User: My target is a DUF5666 domain-containing protein from Alphaproteobacteria: MFLLGAGASFLTLPALAHHGWRWAEDGQFELTGLIREIYIGPPHGILEVDVDGVMWRVELGPPSRMRGAGLEEGTLNAGQEVLASGHRSKDRSENRMKAERITVAGITYDMYPNRSG

The starting design is a 90-residue minibinder: DYDLGNFADEAEQRRFYRRVRRDYRRAEYIFYNSRDRRRLERAQNATDDVYEALHHLYESTGGTGELGRLAYRLWAAAERLMAKYIRLLN

A model of the two together, with the target as the first chain:
Amino acid sequence: MFLLGAGASFLTLPALAHHGWRWAEDGQFELTGLIREIYIGPPHGILEVDVDGVMWRVELGPPSRMRGAGLEEGTLNAGQEVLASGHRSKDRSENRMKAERITVAGITYDMYPNRSG
Amino acid sequence: DYDLGNFADEAEQRRFYRRVRRDYRRAEYIFYNSRDRRRLERAQNATDDVYEALHHLYESTGGTGELGRLAYRLWAAAERLMAKYIRLLN
């Protein structure tokens, strides 16, 4: 269940444009950090990840993409290290990315095997 | 991929719904009628975009009215089509 990060953005005007892939840069981006919070559900999963004290919002795929990659309840736990690979937000003022794949405990879960070419 | 911004009015929302519905129907057609892996993969990706677009549209209606119900139903259908693509291609 995600928290009320929307308190500062209760009007949510710019945030409504964060669906799809167009909000993310074309270049490949990776981060590694500790999972702090996990949301699995519609419209897509979200991890809150602590990267050396800086919080990142890592967006995952829709439930069907997550299930297809083998990401189920219990696969991810708070406190685990995650490597997220995908594309970061074009808005460099926010720490947000859309992950094509994540690696936890040495296993890579690829939600978008066809997008990385 | 869709340019997901705010809608000026309900007429724009309805035009957007009809456009996304056509794209959904094309992806559904390809699923049942194509044996070309690359075409199927492109349609799978298009279905992801349709799903996200319908979620955006649904939110823009506040989840209410005829258009909200239409967006929700097609969104659910898009998720089911996504699941079918996953089983076919993964």
């Amino acid at each position: 269940m995600f928290l009320l990060g929307a308190g500062a953005s209760f009007l949510t005007l710019p945030a409504l444009a964060h669906h799809g892939w167009r909000w993310a840069e074309d270049g490949q981006f990776e981060l590694t950090g500790l999972i702090r919070e996990i949301y699995i559900g519609p419209p897509h999963g979200i991890l809150e990840v602590d990267v050396d004290g800086v919080m990142w919002r890592v967006e995952l795929g829709p439930p069907s993409r997550m299930r297809g990659a083998g990401l189920e309840e219990g696969t991810l736990n708070a406190g685990q290290e995650v490597l997220a690979s995908g594309h970061r937000s074009k808005d460099r003022s926010e720490n947000r990315m859309k992950a094509e794949r994540i690696t936890v405990a040495g296993i890579t879960y690829d939600m978008y095997p066809n997008r990385s070419g | 991929d869709y340019d997901l911004g705010n809608f000026a009015d309900e007429a724009e929302q309805r035009r957007f719904y009809r456009r996304v519905r056509r794209d959904y129907r094309r992806a559904e057609y390809i699923f049942y009628n194509s044996r070309d892996r690359r075409r199927l993969e492109r349609a799978q990706n298009a279905t992801d975009d349709v799903y996200e677009a319908l979620h955006h549209l649904y939110e823009s209606t506040g989840g209410t009215g005829e258009l909200g119900r239409l967006a929700y139903r097609l969104w659910a259908a898009a998720e089911r089509l996504m699941a079918k693509y996953i089983r076919l291609l993964n």

How does it sit?

Expert: Mainly on its second and third helices. Binder Tyr51, His55, Trp75 and Met82 cover a patch formed by target Pro42, Pro43 and Pro62. Binder Gln44, Asn45, Asp48 and Ile86 surround target Arg65, while the binder's opening loop reaches target His19 and Arg22. All structures and binding effects here come from computation, not measurement.

User: Binder Asp48 forms a salt bridge with target Arg65. Indicate whether D48K raises, lowers, or preserves predicted binding.

Expert: Lowers it sharply. No reliable pose emerges, probably because lysine puts a positive charge against the arginine.

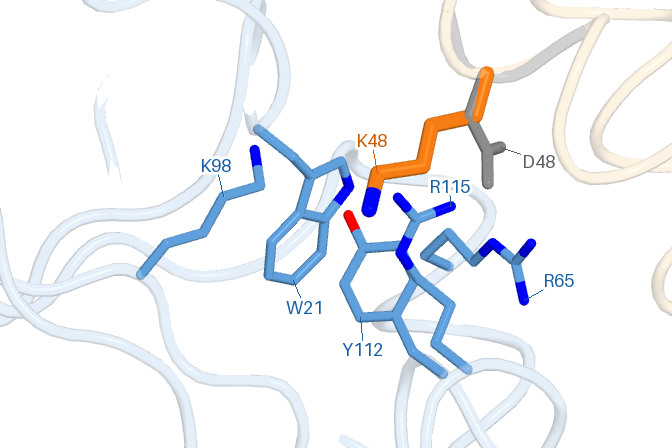
D48K laid onto the earlier pose near target Arg65 and Tyr112, with the old side chain gray, the new orange and target residues blue. In every panel, a dashed line is a polar contact in that particular model; some don't hold up in repeat predictions, and the text doesn't count them.

User: Where does D48E, at that same salt bridge, land relative to the running best?

Expert: On par in the predictions, so Asp48 stays. Glutamate keeps the bridge and also reaches target Pro62 and Tyr112. Charge seems to matter more here than length.

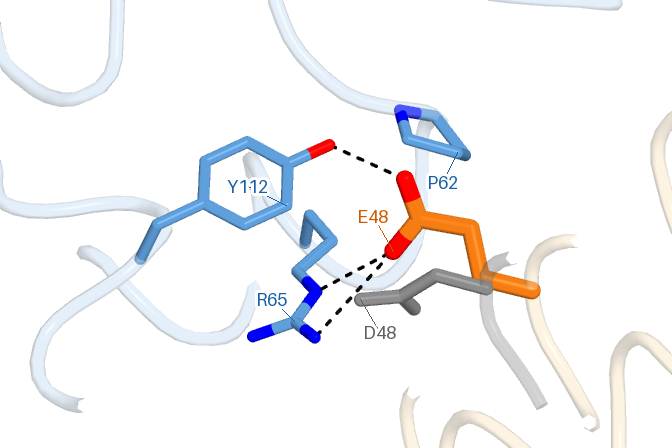
D48E with target Pro62, Arg65 and Tyr112.

User: Binder Gln44 rests against target Arg65 and hydrogen-bonds to target Asn114. I'm deciding whether to order Q44H. Does it bind better or worse?

Expert: Neither; predicted binding is about the same, so Gln44 stays. Histidine hydrogen-bonds to target Arg65 instead, perhaps an even trade.

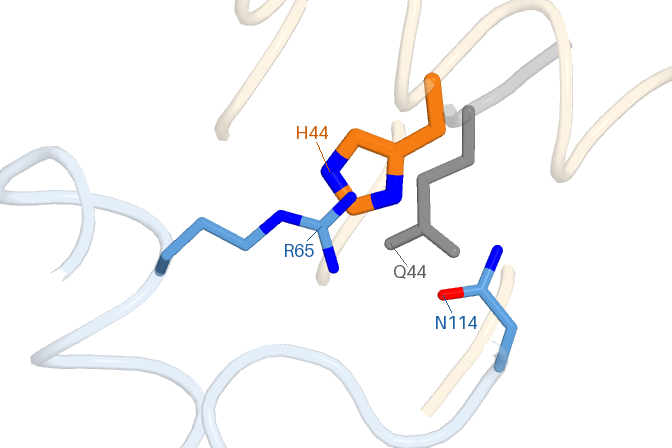
Q44H with target Arg65 and Asn114.

User: Binder Glu79, in the third helix, grazes target Pro63 and Ser64. How does E79H change affinity?

Expert: It is predicted to lower it. The binder adopts a different pose, with histidine just brushing target Pro43. Such faint contacts don't explain the drop.

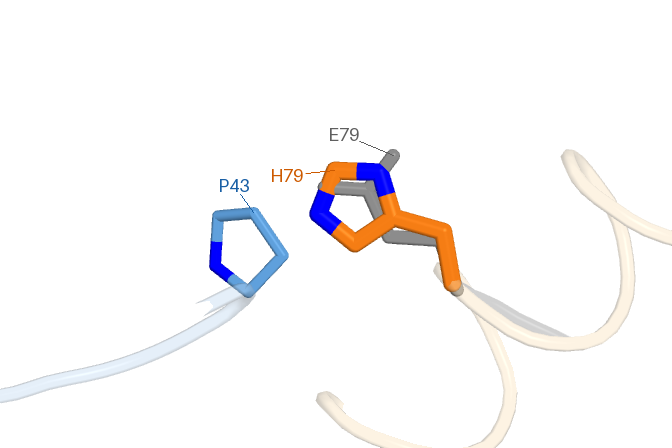
E79H near target Pro43, with the old binder laid onto the new pose.

User: Binder Asp1 forms a salt bridge with target Arg22. Does the D1E variant still hold on as well?

Expert: Yes, just as well by prediction, though it isn't adopted. A hydrogen bond from its backbone to target Arg22 replaces the bridge and may compensate.

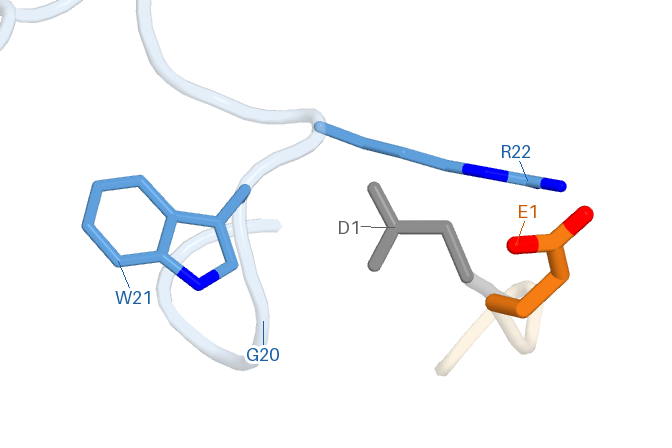
D1E with target Gly20, Trp21 and Arg22.

User: Binder Ala83, in the third helix, hardly reaches target Ser64. Indicate whether A83D raises, lowers, or preserves predicted binding.

Expert: Raises it greatly, making this the running best. Aspartate hydrogen-bonds to target Ser64 and pairs with target Arg67. The pose shifts, and binder Glu79 bridges to that arginine too, so the gain plausibly comes from two acids meeting its positive charge.

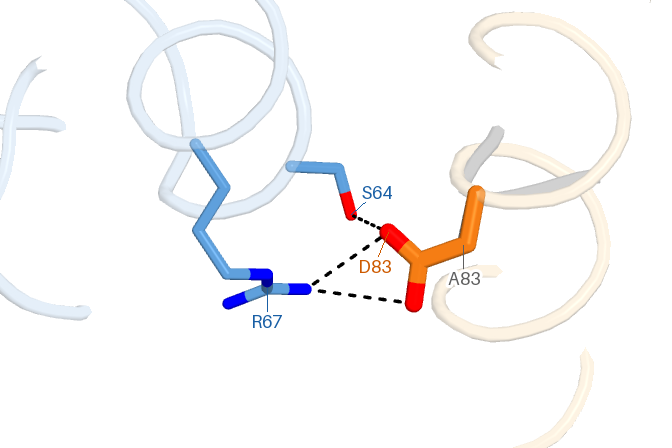
A83D with target Ser64 and Arg67.

User: Binder Gln44 still leans on target Arg65. Where does Q44N land relative to the new running best?

Expert: Far below it in the predictions. The shorter asparagine hydrogen-bonds to target Arg65, and binder Glu52 gains a salt bridge with target Lys98, so the contacts leave the loss unexplained.

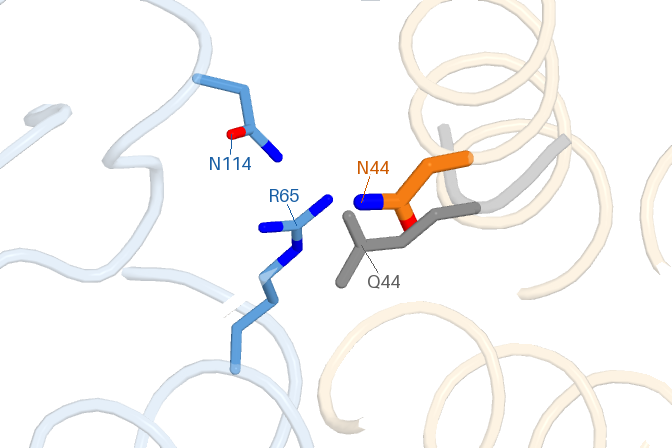
Q44N with target Arg65 and Asn114.

User: Binder Glu41, in the second helix, lies against target Asn114. If I order E41R, should I expect better or worse binding?

Expert: Much worse; predicted binding drops steeply. Arginine touches the same residue, but the pose shifts. A positive charge may be unwelcome on this arginine-bearing face of the target.

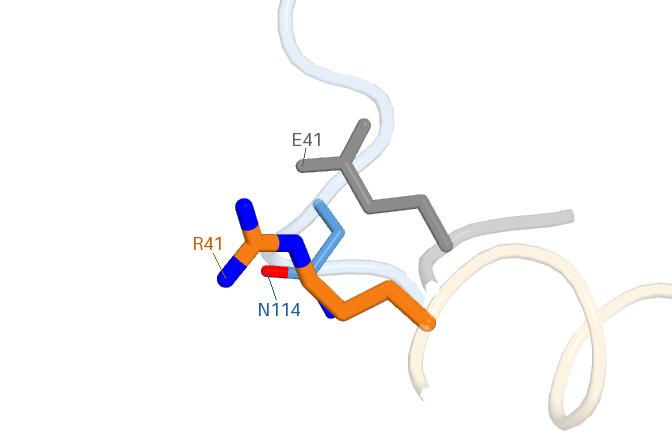
E41R with target Asn114.

User: Binder Asp1 touches target Arg22 and bonds to its backbone, binder Leu4 meets target His19, and binder Glu52 skims target His19, Gly20, Pro43 and His44. How does D1E+L4K+E52Q change affinity?

Expert: It is expected to lower it greatly. In a shifted pose, Glu1 reaches target Gly20 through Arg22, Lys4 meets target Ala17 and His19, and Gln52 rests on target Pro43. This round can't assign blame to any one mutation.

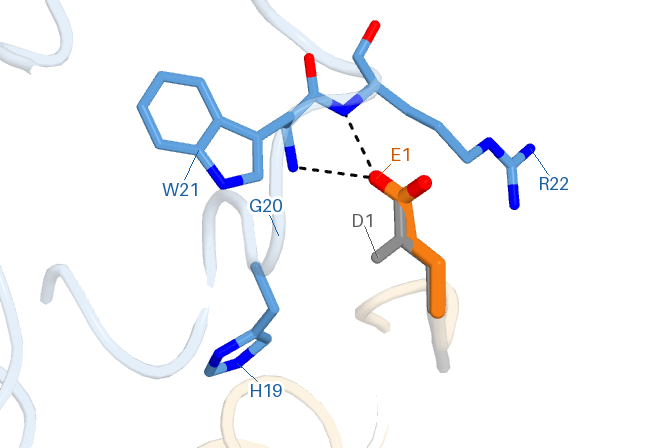
D1E, from D1E+L4K+E52Q, with target His19 through Arg22.

User: With E52L alone replacing that lightly engaged glutamate, does the binder hold on as well as before?

Expert: Yes, about as well in the model, so Glu52 stays. Leucine settles against target His19 and Pro43 as the pose shifts, suggesting that this charge is dispensable.

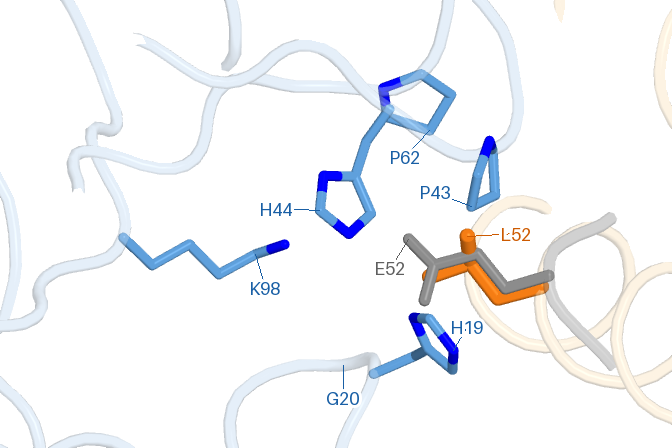
E52L with target His19, Pro43 and His44.

User: Binder Asn45 hydrogen-bonds to target Arg65, binder Glu52 makes only glancing contacts, and binder Asp83 engages target Ser64 and Arg67. Indicate whether N45F+E52R+D83A raises, lowers, or preserves predicted binding.

Expert: Lowers it severely, leaving no dependable pose. Undoing A83D probably contributes, but the three effects can't be separated.

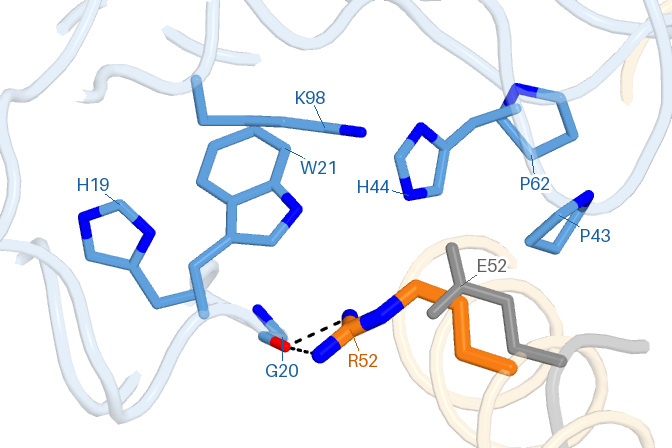
E52R, from N45F+E52R+D83A, with target His19, His44 and Lys98.

User: Binder Met82 lies across target Pro62 and Ser64. Where does M82I land?

Expert: Far below the running best, as computed. The pose shifts, and isoleucine keeps target Ser64 but loses Pro62. The branched side chain may lack methionine's flexible reach.

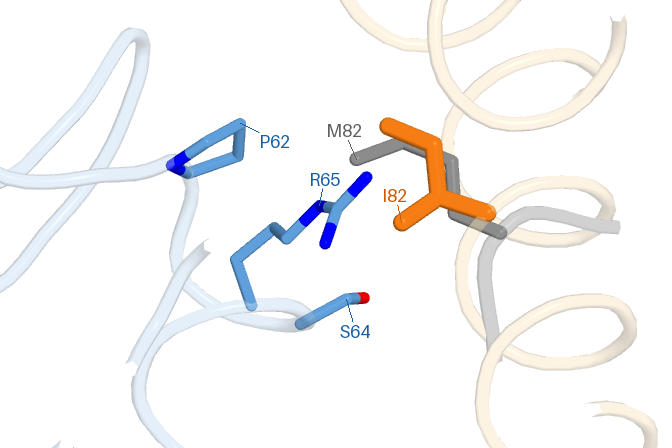
M82I with target Pro62, Ser64 and Arg65.

User: I'm considering ordering D1N, where binder Asp1 touches target Arg22 and bonds to its backbone. Better or worse?

Expert: Worse; predicted binding drops. Asparagine keeps the contact without the hydrogen bond, and binder Asp3 pairs with that arginine in a shifted pose. Since glutamate was tolerated alone, position 1 may prefer an acid.

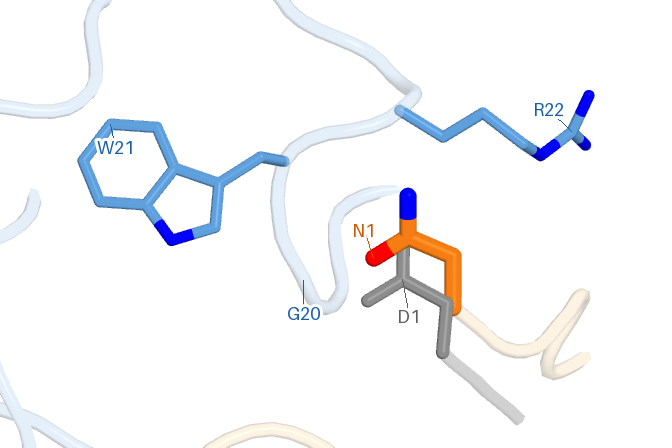
D1N with target Gly20, Trp21 and Arg22.

User: Binder Trp75 sits against target Pro42. How does W75Y change affinity?

Expert: Probably lowers it, according to the prediction. Tyrosine scarcely reaches the proline, and binder Asp1 loses its bond to target Arg22's backbone. The larger ring seems to cover the proline better.

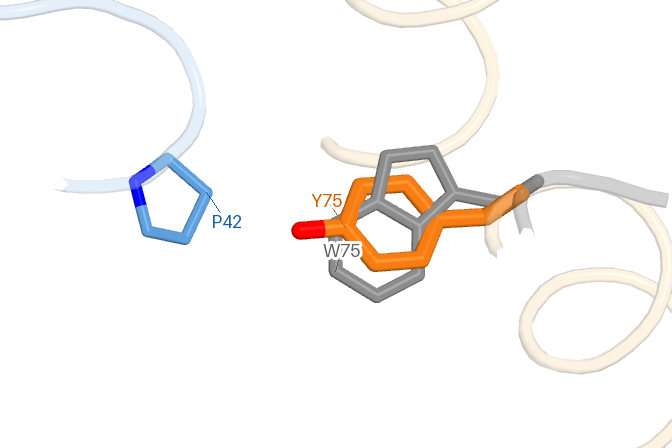
W75Y with target Pro42.

User: Binder His55 now contacts target Pro42 and Pro43. Does the H55W variant hold on as well?

Expert: Yes, and it is predicted to do even better, so H55W joins A83D in the running best. Tryptophan meets the same prolines, and its broad aromatic face likely suits their nonpolar rings. Binder Ile86 also moves from target Arg65 to Ser64.

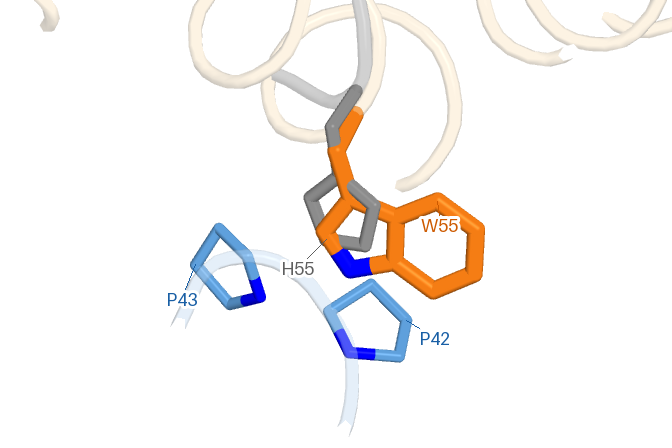
H55W with target Pro42 and Pro43.

User: Binder Glu79 now forms a salt bridge with target Arg67. Indicate whether E79R raises, lowers, or preserves predicted binding.

Expert: Lowers it. Arginine finds no lasting target contact, presumably because like charges replace an attractive pair.

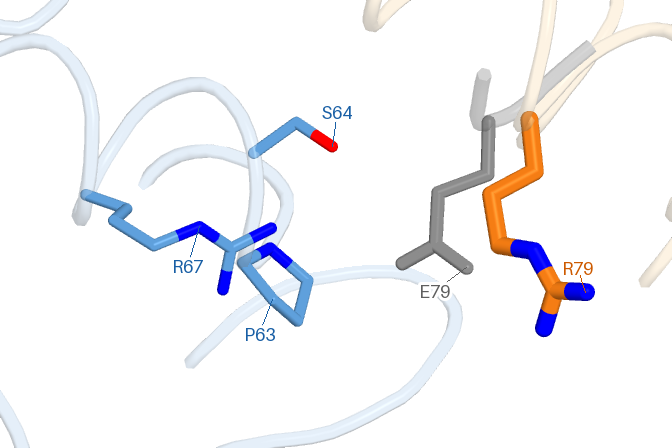
E79R with target Pro63, Ser64 and Arg67.

User: Binder Tyr51 spans target Pro42, Pro43 and Pro62. Where does Y51I land relative to the running best?

Expert: On par by prediction, so the running best stands. Isoleucine only brushes target Pro62 and Ser64. Binder Asn45 and Asp83 lose hydrogen bonds, and binder Met82 leaves target Pro62. However, binder Glu79 gains contact with target Pro63 and hydrogen bonds to target Ser64, possibly offsetting those losses.

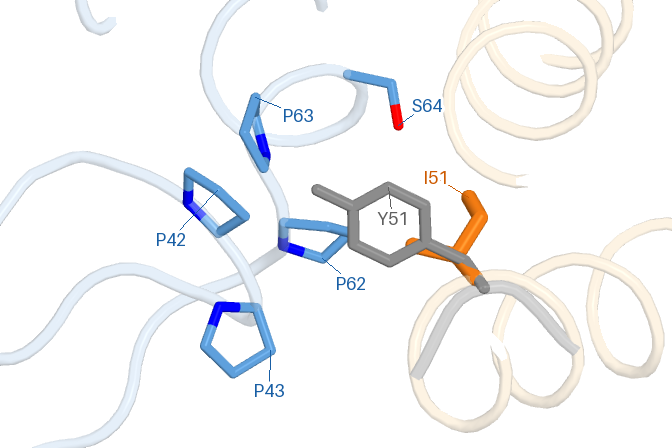
Y51I with target Pro42, Pro43, Pro62 and Ser64.

User: Binder Glu41 touches target Asn114, binder Tyr51 spans those prolines, and binder Glu52 rests on target His19 and Pro43. I'm deciding whether to order E41L+Y51I+E52D. Better or worse?

Expert: Better; predicted binding improves, and all three carry forward. Leu41 stays on target Asn114, Ile51 meets target Pro62, and the shorter Asp52 hydrogen-bonds to target His44. Y51I alone was neutral, so the gain seems to need at least one of the other mutations, but neither is isolated.

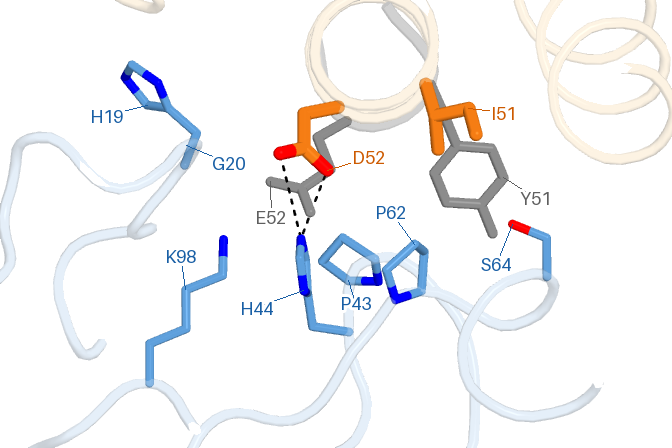
E52D and Y51I with target Pro43, His44 and Pro62.

User: Binder Tyr29, in the first helix, has no persistent target contact. How does Y29R change affinity?

Expert: It is predicted to leave it unchanged, so Tyr29 stays. Arginine doesn't engage the target either, as expected away from the interface.

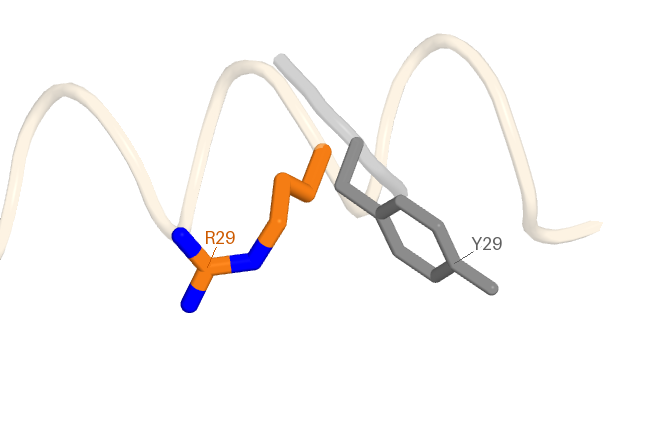
Y29R, with no target residue near enough to draw.

User: Which design ranks highest overall?

Expert: The one carrying E41L+Y51I+E52D+H55W+A83D. It is predicted to bind far better than the start, with a confidently modelled interface.

Its sequence is: DYDLGNFADEAEQRRFYRRVRRDYRRAEYIFYNSRDRRRLLRAQNATDDVIDALWHLYESTGGTGELGRLAYRLWAAAERLMDKYIRLLN

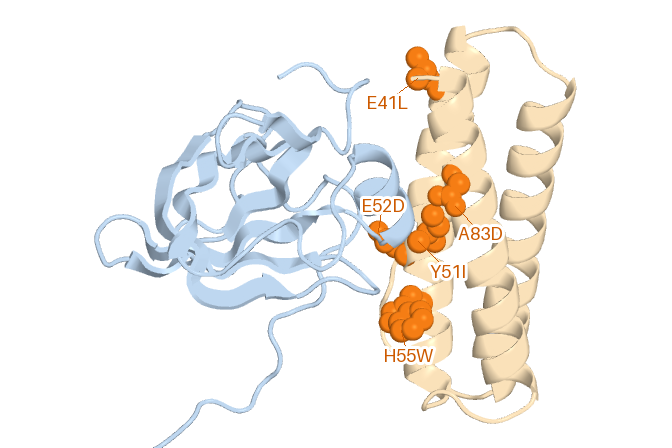
The final complex, with the target pale blue, the binder pale orange and side chains that differ from the start as orange spheres.

User: What does this target want from a binder?

Expert: The predictions favor acids facing its arginines: aspartate or glutamate at binder position 48 for target Arg65, binder Glu79 and Asp83 for target Arg67 and Ser64, and an acid at binder position 1 for target Arg22.

They also favor broad rings over target Pro42 and Pro43, supplied by binder Trp55 and Trp75, along with flexible methionine at binder position 82 and glutamine or histidine at 44. Binder positions 51 and 52 are more forgiving, and Leu41, Ile51 and Asp52 are supported as an improvement only together.

They argue against positive charges at binder positions 41, 48 and 79, asparagine at 1 or 44, branched isoleucine at 82, and the smaller tyrosine ring at 75.